A binder for this site on RbpA, an RNA polymerase-binding protein of actinomycetes, faced a surface of mixed chemistry. Leucine, isoleucine and proline side chains lay among acidic, basic and amide groups, so covering the nonpolar parts also meant approaching polar groups that need water or a partner.

Target sequence: MSTYGQKKKAWASEWAKLRKEYLSGKLMDVLVLPVNGGTSVRWECPACGETGTPVASEKLALTAGRGHMNIHVTPEDIQALEDMKVRRMPPELLSPFQRRRRDELEAHDQ

The starting design was a 66-residue minibinder with two helices joined by a loop: KLSRRQLRRLFIRWSRAWLRDMREDFKDLINDPEEGLSPEEIAEVLRESLRSFRRWQRRMRRRINA

All structures and changes in binding described here were computed, and none was checked by experiment.

## Round 1: positions 21, 35 and 59

With tyrosine in place of both Asp21 and Glu35, and histidine in place of Arg59, the binder was predicted to bind far worse. Originally, Asp21 had grazed target Arg19, Glu35 had hydrogen-bonded to target Ser57 and rested against Lys59, and Arg59 had bonded to the backbone of target Ile71. The variant could not be placed reliably on the target, so its contacts were unknown and no single replacement could be blamed. The starting design was retained.

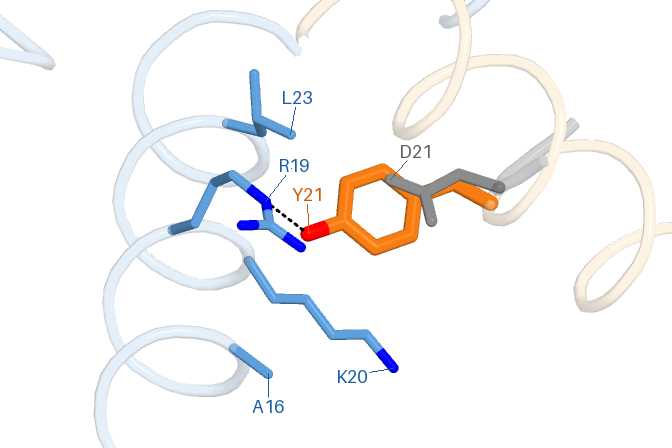
Tyrosine (orange) in place of binder Asp21 (gray), with target Ala16, Arg19, Lys20 and Leu23 in blue. Dashes in these pictures mark polar contacts in a single prediction; the text counts only contacts that most of the models share.

## Round 2: position 37

Phenylalanine in place of Leu37, in the binder's connecting loop, was predicted to strengthen binding. The leucine had only brushed target Ser57, whereas the ring lay against target Lys59 and Leu60, probably covering more of their nonpolar surface. Nearby, binder Val45 and Glu48 gained contacts with target Thr63 and Ala64, respectively, although binder Glu35 lost its hold on target Ser57 and Lys59. This became the best design so far.

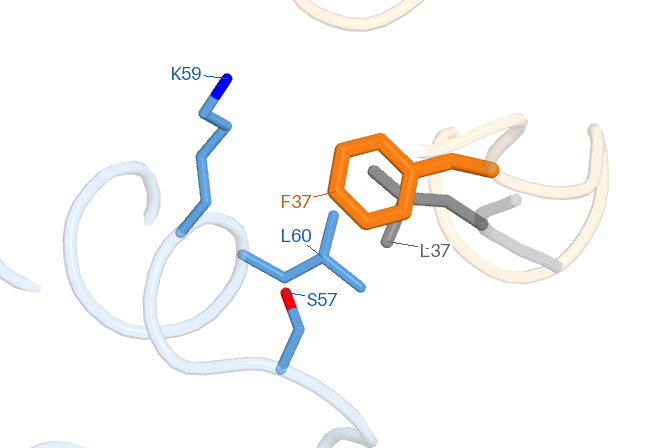
Phenylalanine in place of binder Leu37, with target Ser57, Lys59 and Leu60.

## Round 3: position 18

Leucine in place of Trp18, in the binder's first helix, was predicted to be harmless. Both side chains rested against target Asn70, suggesting that this contact did not require a large aromatic ring. The replacement was not kept.

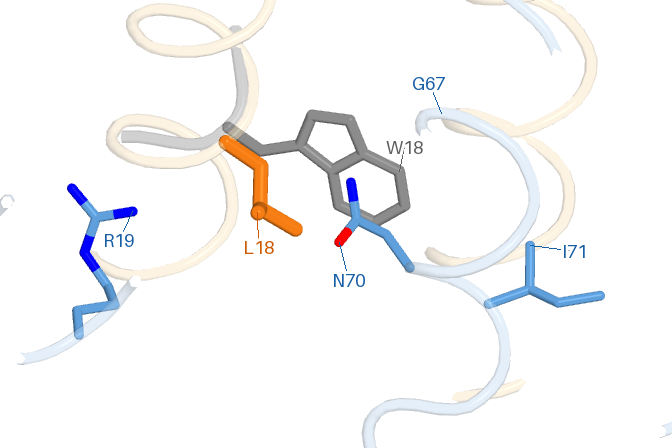
Leucine in place of binder Trp18, with target Arg19, Gly67, Asn70 and Ile71.

## Round 4: positions 6, 52 and 56

The binder received phenylalanine in place of Gln6, tryptophan in place of Ser52 and serine in place of Trp56, and the predicted effect was neutral. Phe6 kept the contact with target Phe97 and added Glu82. Trp52 spread across target Trp43, Glu50, Gly67, His68 and Ile71, where serine had made little contact. Ser56, however, lacked the tryptophan's hydrogen bond to the backbone of target Val73, and binder Trp14 lost contact with target Arg19, Leu23 and Leu81. Gains and losses may have cancelled, and the set was dropped.

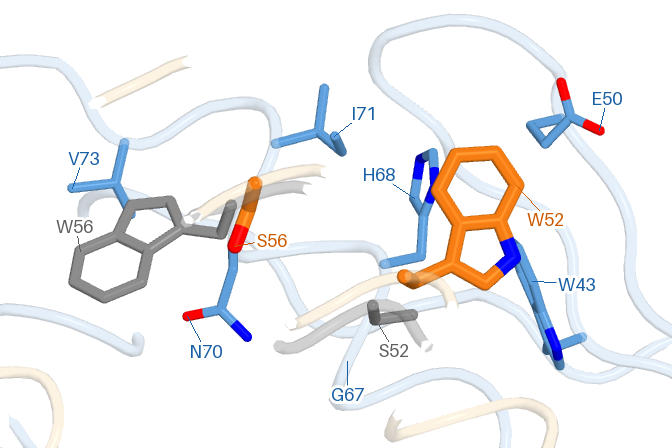
Tryptophan in place of binder Ser52 and serine in place of Trp56, with target Trp43, Glu50, Gly67, His68, Asn70, Ile71 and Val73.

## Round 5: position 59

Predicted binding was essentially unchanged by leucine in place of Arg59, in the binder's second helix. The arginine had lain against target Ile71 and hydrogen-bonded to its backbone, while leucine scarcely reached it. That bond apparently contributed little, perhaps because water could substitute for it. Arg59 stayed.

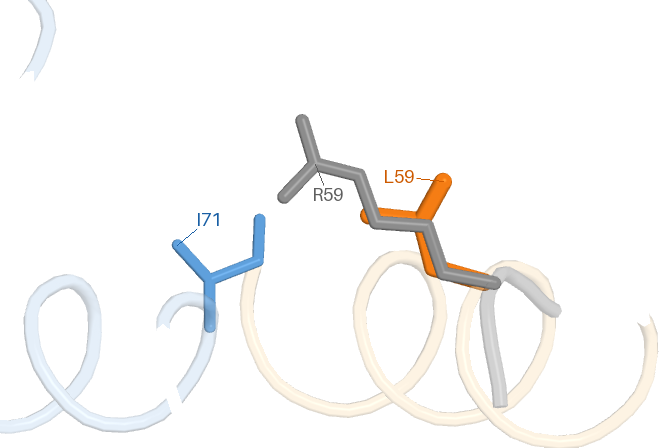
Leucine in place of binder Arg59, with target Ile71.

## Round 6: positions 2, 14 and 49

With phenylalanine in place of Leu2, glutamate in place of Trp14 and asparagine in place of Ser49, the binder was predicted to bind better. Phe2 remained against target Gln79 and Glu82, exchanged Phe97 for Arg101, and lost a backbone hydrogen bond to Gln79. Trp14 had covered target Arg19, Leu23, Val73, Ile78 and Leu81; glutamate kept the Ile78 contact and formed a salt bridge with Arg19. Asn49, like the serine, only skimmed the target.

Pairing with the arginine's charge was a plausible source of the gain, but the replacements were not tested separately. All three were carried forward.

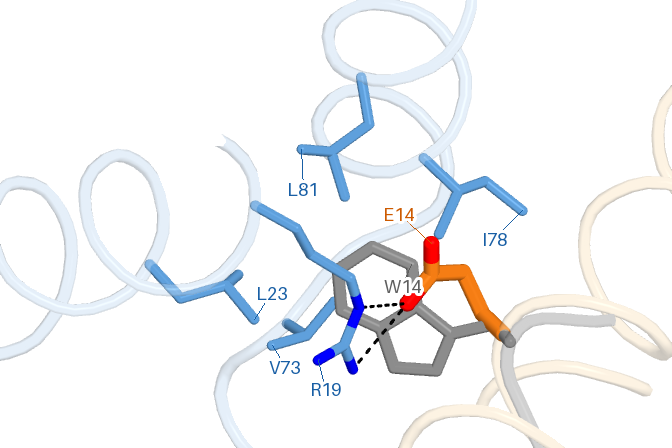
Glutamate in place of binder Trp14, with target Arg19, Leu23, Val73, Ile78 and Leu81.

## Round 7: positions 2 and 37

Restoring leucine in place of both Phe2 and Phe37 in the binder had no clear predicted effect. Leu2 regained the backbone hydrogen bond to target Gln79 but gave up Glu82 and Arg101. Leu37 still met target Leu60, though no longer Ser57 or Lys59. The earlier advantage of Phe37 may therefore have depended on its surroundings, or its loss may have been offset at position 2. Both phenylalanines remained.

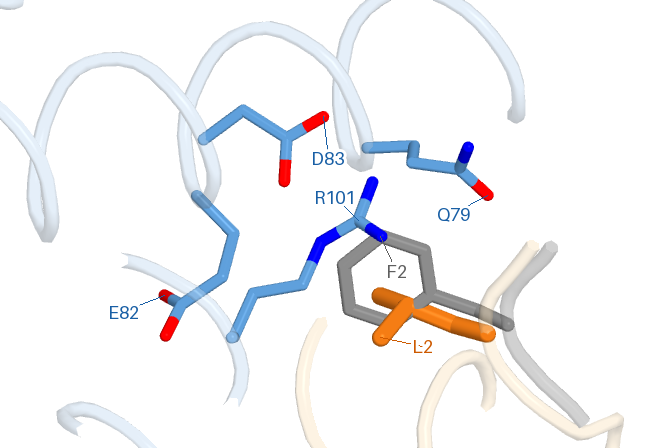
Leucine in place of binder Phe2, with target Gln79, Glu82, Asp83 and Arg101.

## Round 8: position 63

Lysine in place of Arg63, near the end of the binder's second helix, was predicted to be neutral. Each residue leaned on target Pro75, presumably through the hydrocarbon stretch that both side chains possess. The best design so far was unchanged.

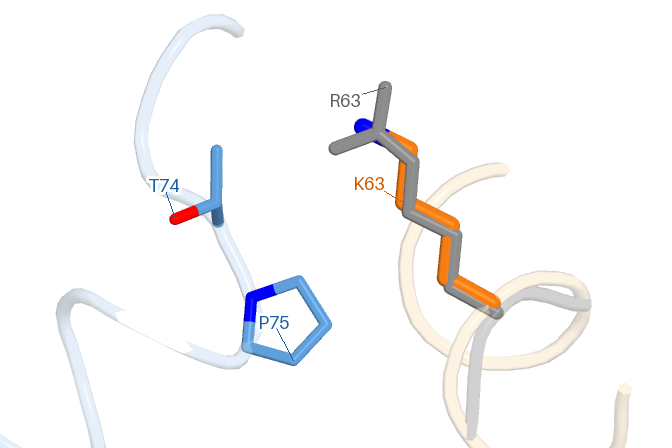
Lysine in place of binder Arg63, with target Thr74 and Pro75.

## Round 9: position 55

A binder with glutamate in place of Arg55 was predicted to bind about as well. Reversing this charge on the second helix removed a salt bridge to target Glu50 but preserved contact with target Ile71. The bridge may have been worth little, or a hydrogen bond gained between binder Glu48 and the backbone of target Thr53 may have compensated. The replacement was not adopted.

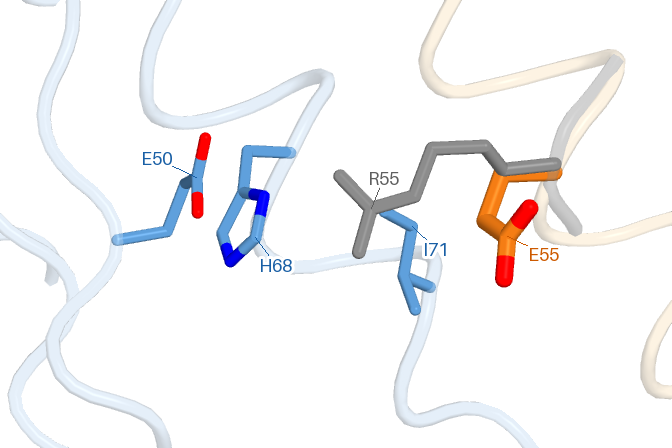
Glutamate in place of binder Arg55, with target Glu50, His68 and Ile71.

## Round 10: positions 52, 56 and 60

Leucine in place of Ser52, tyrosine in place of Trp56 and leucine in place of Met60, all in the binder's second helix, were together predicted to weaken binding greatly. Leu52 met target Gly67 and His68 instead of Ile71. Tyr56 touched target Asn70 and Ile71 but lost Val73, including the backbone hydrogen bond. Leu60 retained the methionine's contacts with target Thr74, Pro75 and Ile78.

These contacts did not explain so large a penalty, since round 4 had tolerated both a bulkier residue at position 52 and the loss of the same hydrogen bond. The set was discarded.

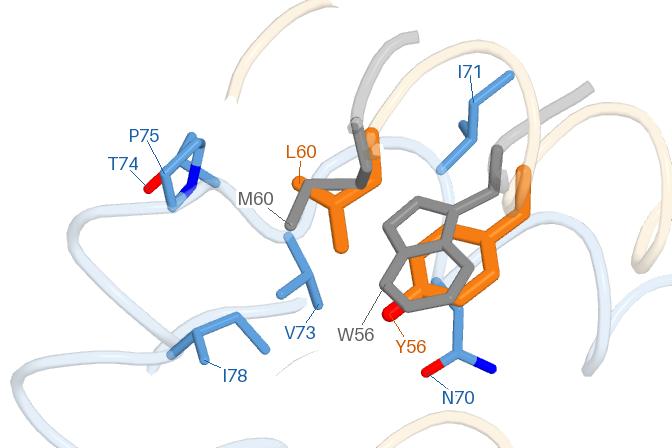
Leucine in place of binder Met60 and tyrosine in place of Trp56, with target Asn70, Ile71, Val73, Thr74, Pro75 and Ile78.

## Round 11: positions 18 and 63

For glutamine in place of binder Trp18, combined with lysine in place of Arg63, the predicted effect was positive. Gln18 lay against target Asn70 and Lys63 against target Pro75, just as their predecessors had, so these contacts offered no explanation. Because the lysine alone had been neutral in round 8, the gain pointed to glutamine, by itself or in combination. A smaller, polar side chain may have better suited the surroundings of the target's asparagine. Both replacements entered the best design so far.

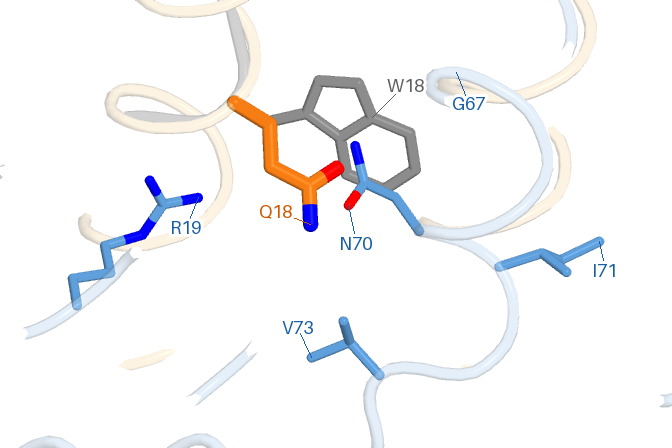
Glutamine in place of binder Trp18, with target Arg19, Gly67, Asn70, Ile71 and Val73.

## Round 12: position 41

Glutamine in place of Glu41, early in the binder's second helix, was predicted to neither strengthen nor weaken binding. The similarly shaped side chains both touched target Leu60, a contact unlikely to depend on charge. Glu41 was retained.

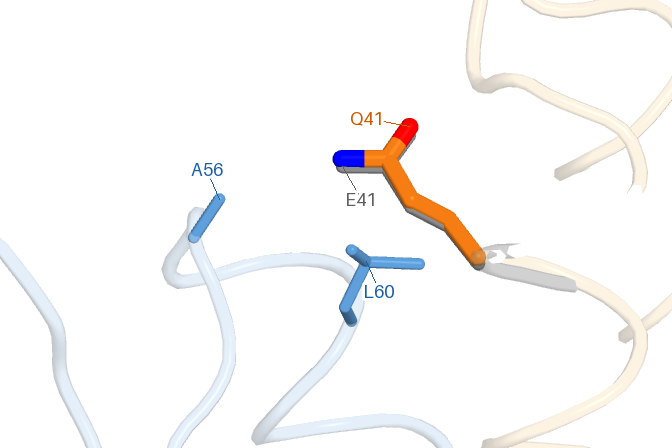
Glutamine in place of binder Glu41, with target Ala56 and Leu60.

## Round 13: position 1

At the binder's amino terminus, glycine in place of Lys1 was predicted to be harmless. Lysine had only grazed target Arg101 and glycine made no lasting contact, so there was probably little to lose. The replacement was not kept.

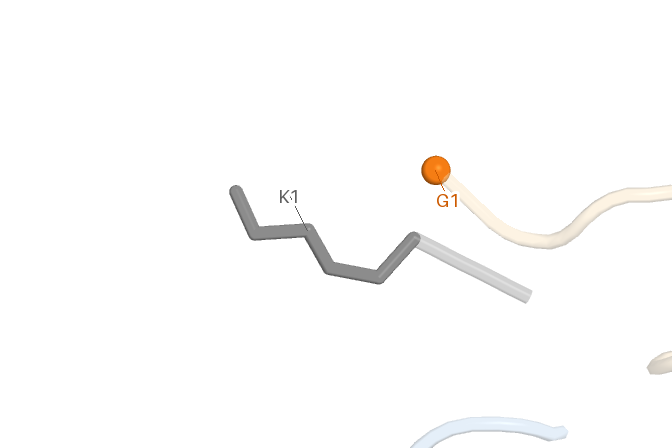
Glycine in place of binder Lys1, with the earlier binder overlaid on the new pose and no target residue near enough to be drawn.

## Round 14: positions 14 and 48

Methionine in place of binder Glu14 and serine in place of Glu48 left predicted binding about the same. Met14 lay against target Val73 and Ile78 without the salt bridge to Arg19, while the short Ser48 lost the hydrogen bond and contact with target Trp43. New interactions elsewhere, including a salt bridge between binder Asp25 and target Lys20, may have made up the difference. Both glutamates stayed.

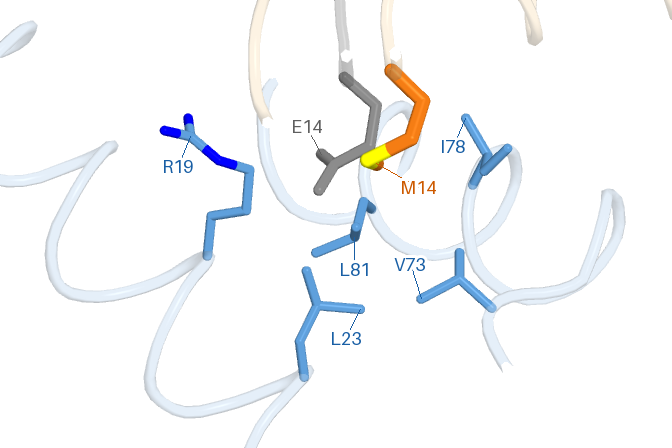
Methionine in place of binder Glu14, with target Arg19, Leu23, Val73, Ile78 and Leu81.

## Round 15: position 1

The predicted effect of arginine in place of binder Lys1 was negligible. Both basic side chains made only glancing contact with target Arg101, consistent with a position at the margin of the interface. Lys1 remained.

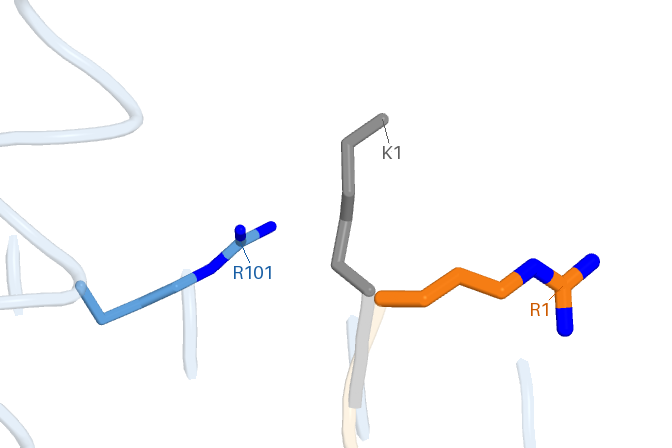
Arginine in place of binder Lys1, with target Arg101.

## Round 16: position 2

Leucine in place of binder Phe2, this time alone, was predicted to be neutral. The ring had touched target Gln79, Glu82, Asp83 and Arg101, whereas leucine touched Gln79 and Phe97, and binder Leu7 regained contact with target Ile78. Either nonpolar side chain seemed to fit here, making Phe2 a less likely source of the gain in round 6. The replacement was not carried forward.

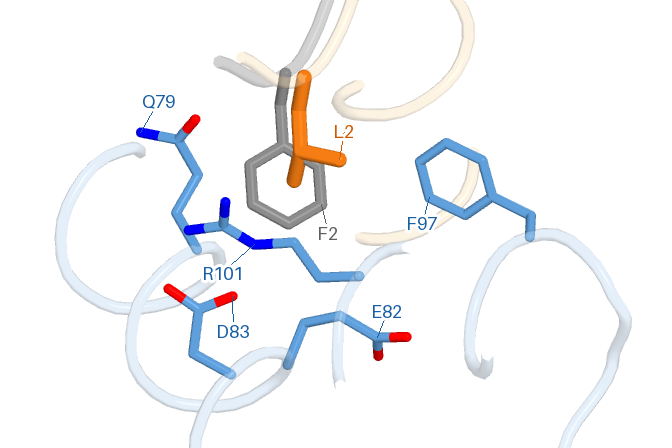
Leucine in place of binder Phe2, with target Gln79, Glu82, Asp83, Phe97 and Arg101.

## The resulting design and the target's preferences

The best design overall came from round 11 and was predicted to bind far better than the starting design. It differed by Phe2, Glu14, Gln18, Phe37, Asn49 and Lys63.

Final sequence: KFSRRQLRRLFIRESRAQLRDMREDFKDLINDPEEGFSPEEIAEVLRENLRSFRRWQRRMRRKINA

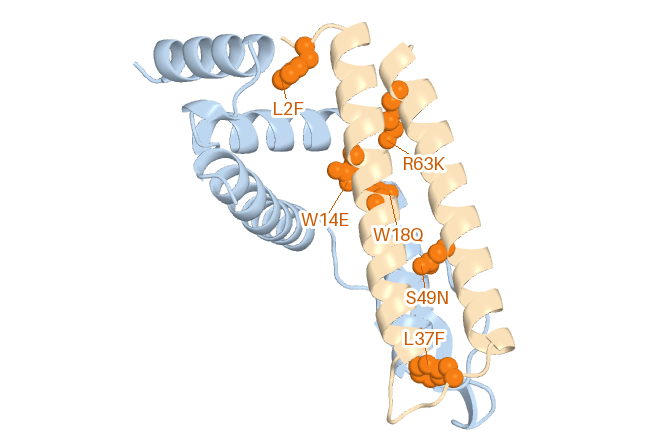
The whole final complex, with the target in pale blue, the binder in pale orange and the side chains that differ from the start as orange spheres.

The predictions favored a binder that covered two largely nonpolar regions. Binder Phe26, Leu29, Phe37 and Val45 lay over the target helix bearing Lys59, Leu60, Thr63 and Ala64; of these, only position 37 was varied, and an aromatic ring helped in at least one setting. Binder Leu10, Trp56 and Met60 covered the region around target Ile71, Val73, Pro75 and Ile78, with the tryptophan also hydrogen-bonding to the backbone.

Polar side chains accompanied this covering in the favored design: acidic residues at binder positions 14 and 21 faced target Arg19, another at position 32 faced target Lys59, and glutamine at position 18 met target Asn70. The charge at position 14 did not appear indispensable. Binder position 2 accepted leucine or phenylalanine, and positions 1, 41, 55, 59 and 63 tolerated the single replacements tried.

The predictions argued against two combinations in the binder, neither traceable to one residue: tyrosines at positions 21 and 35 with histidine at 59, and leucines at positions 52 and 60 with tyrosine at 56.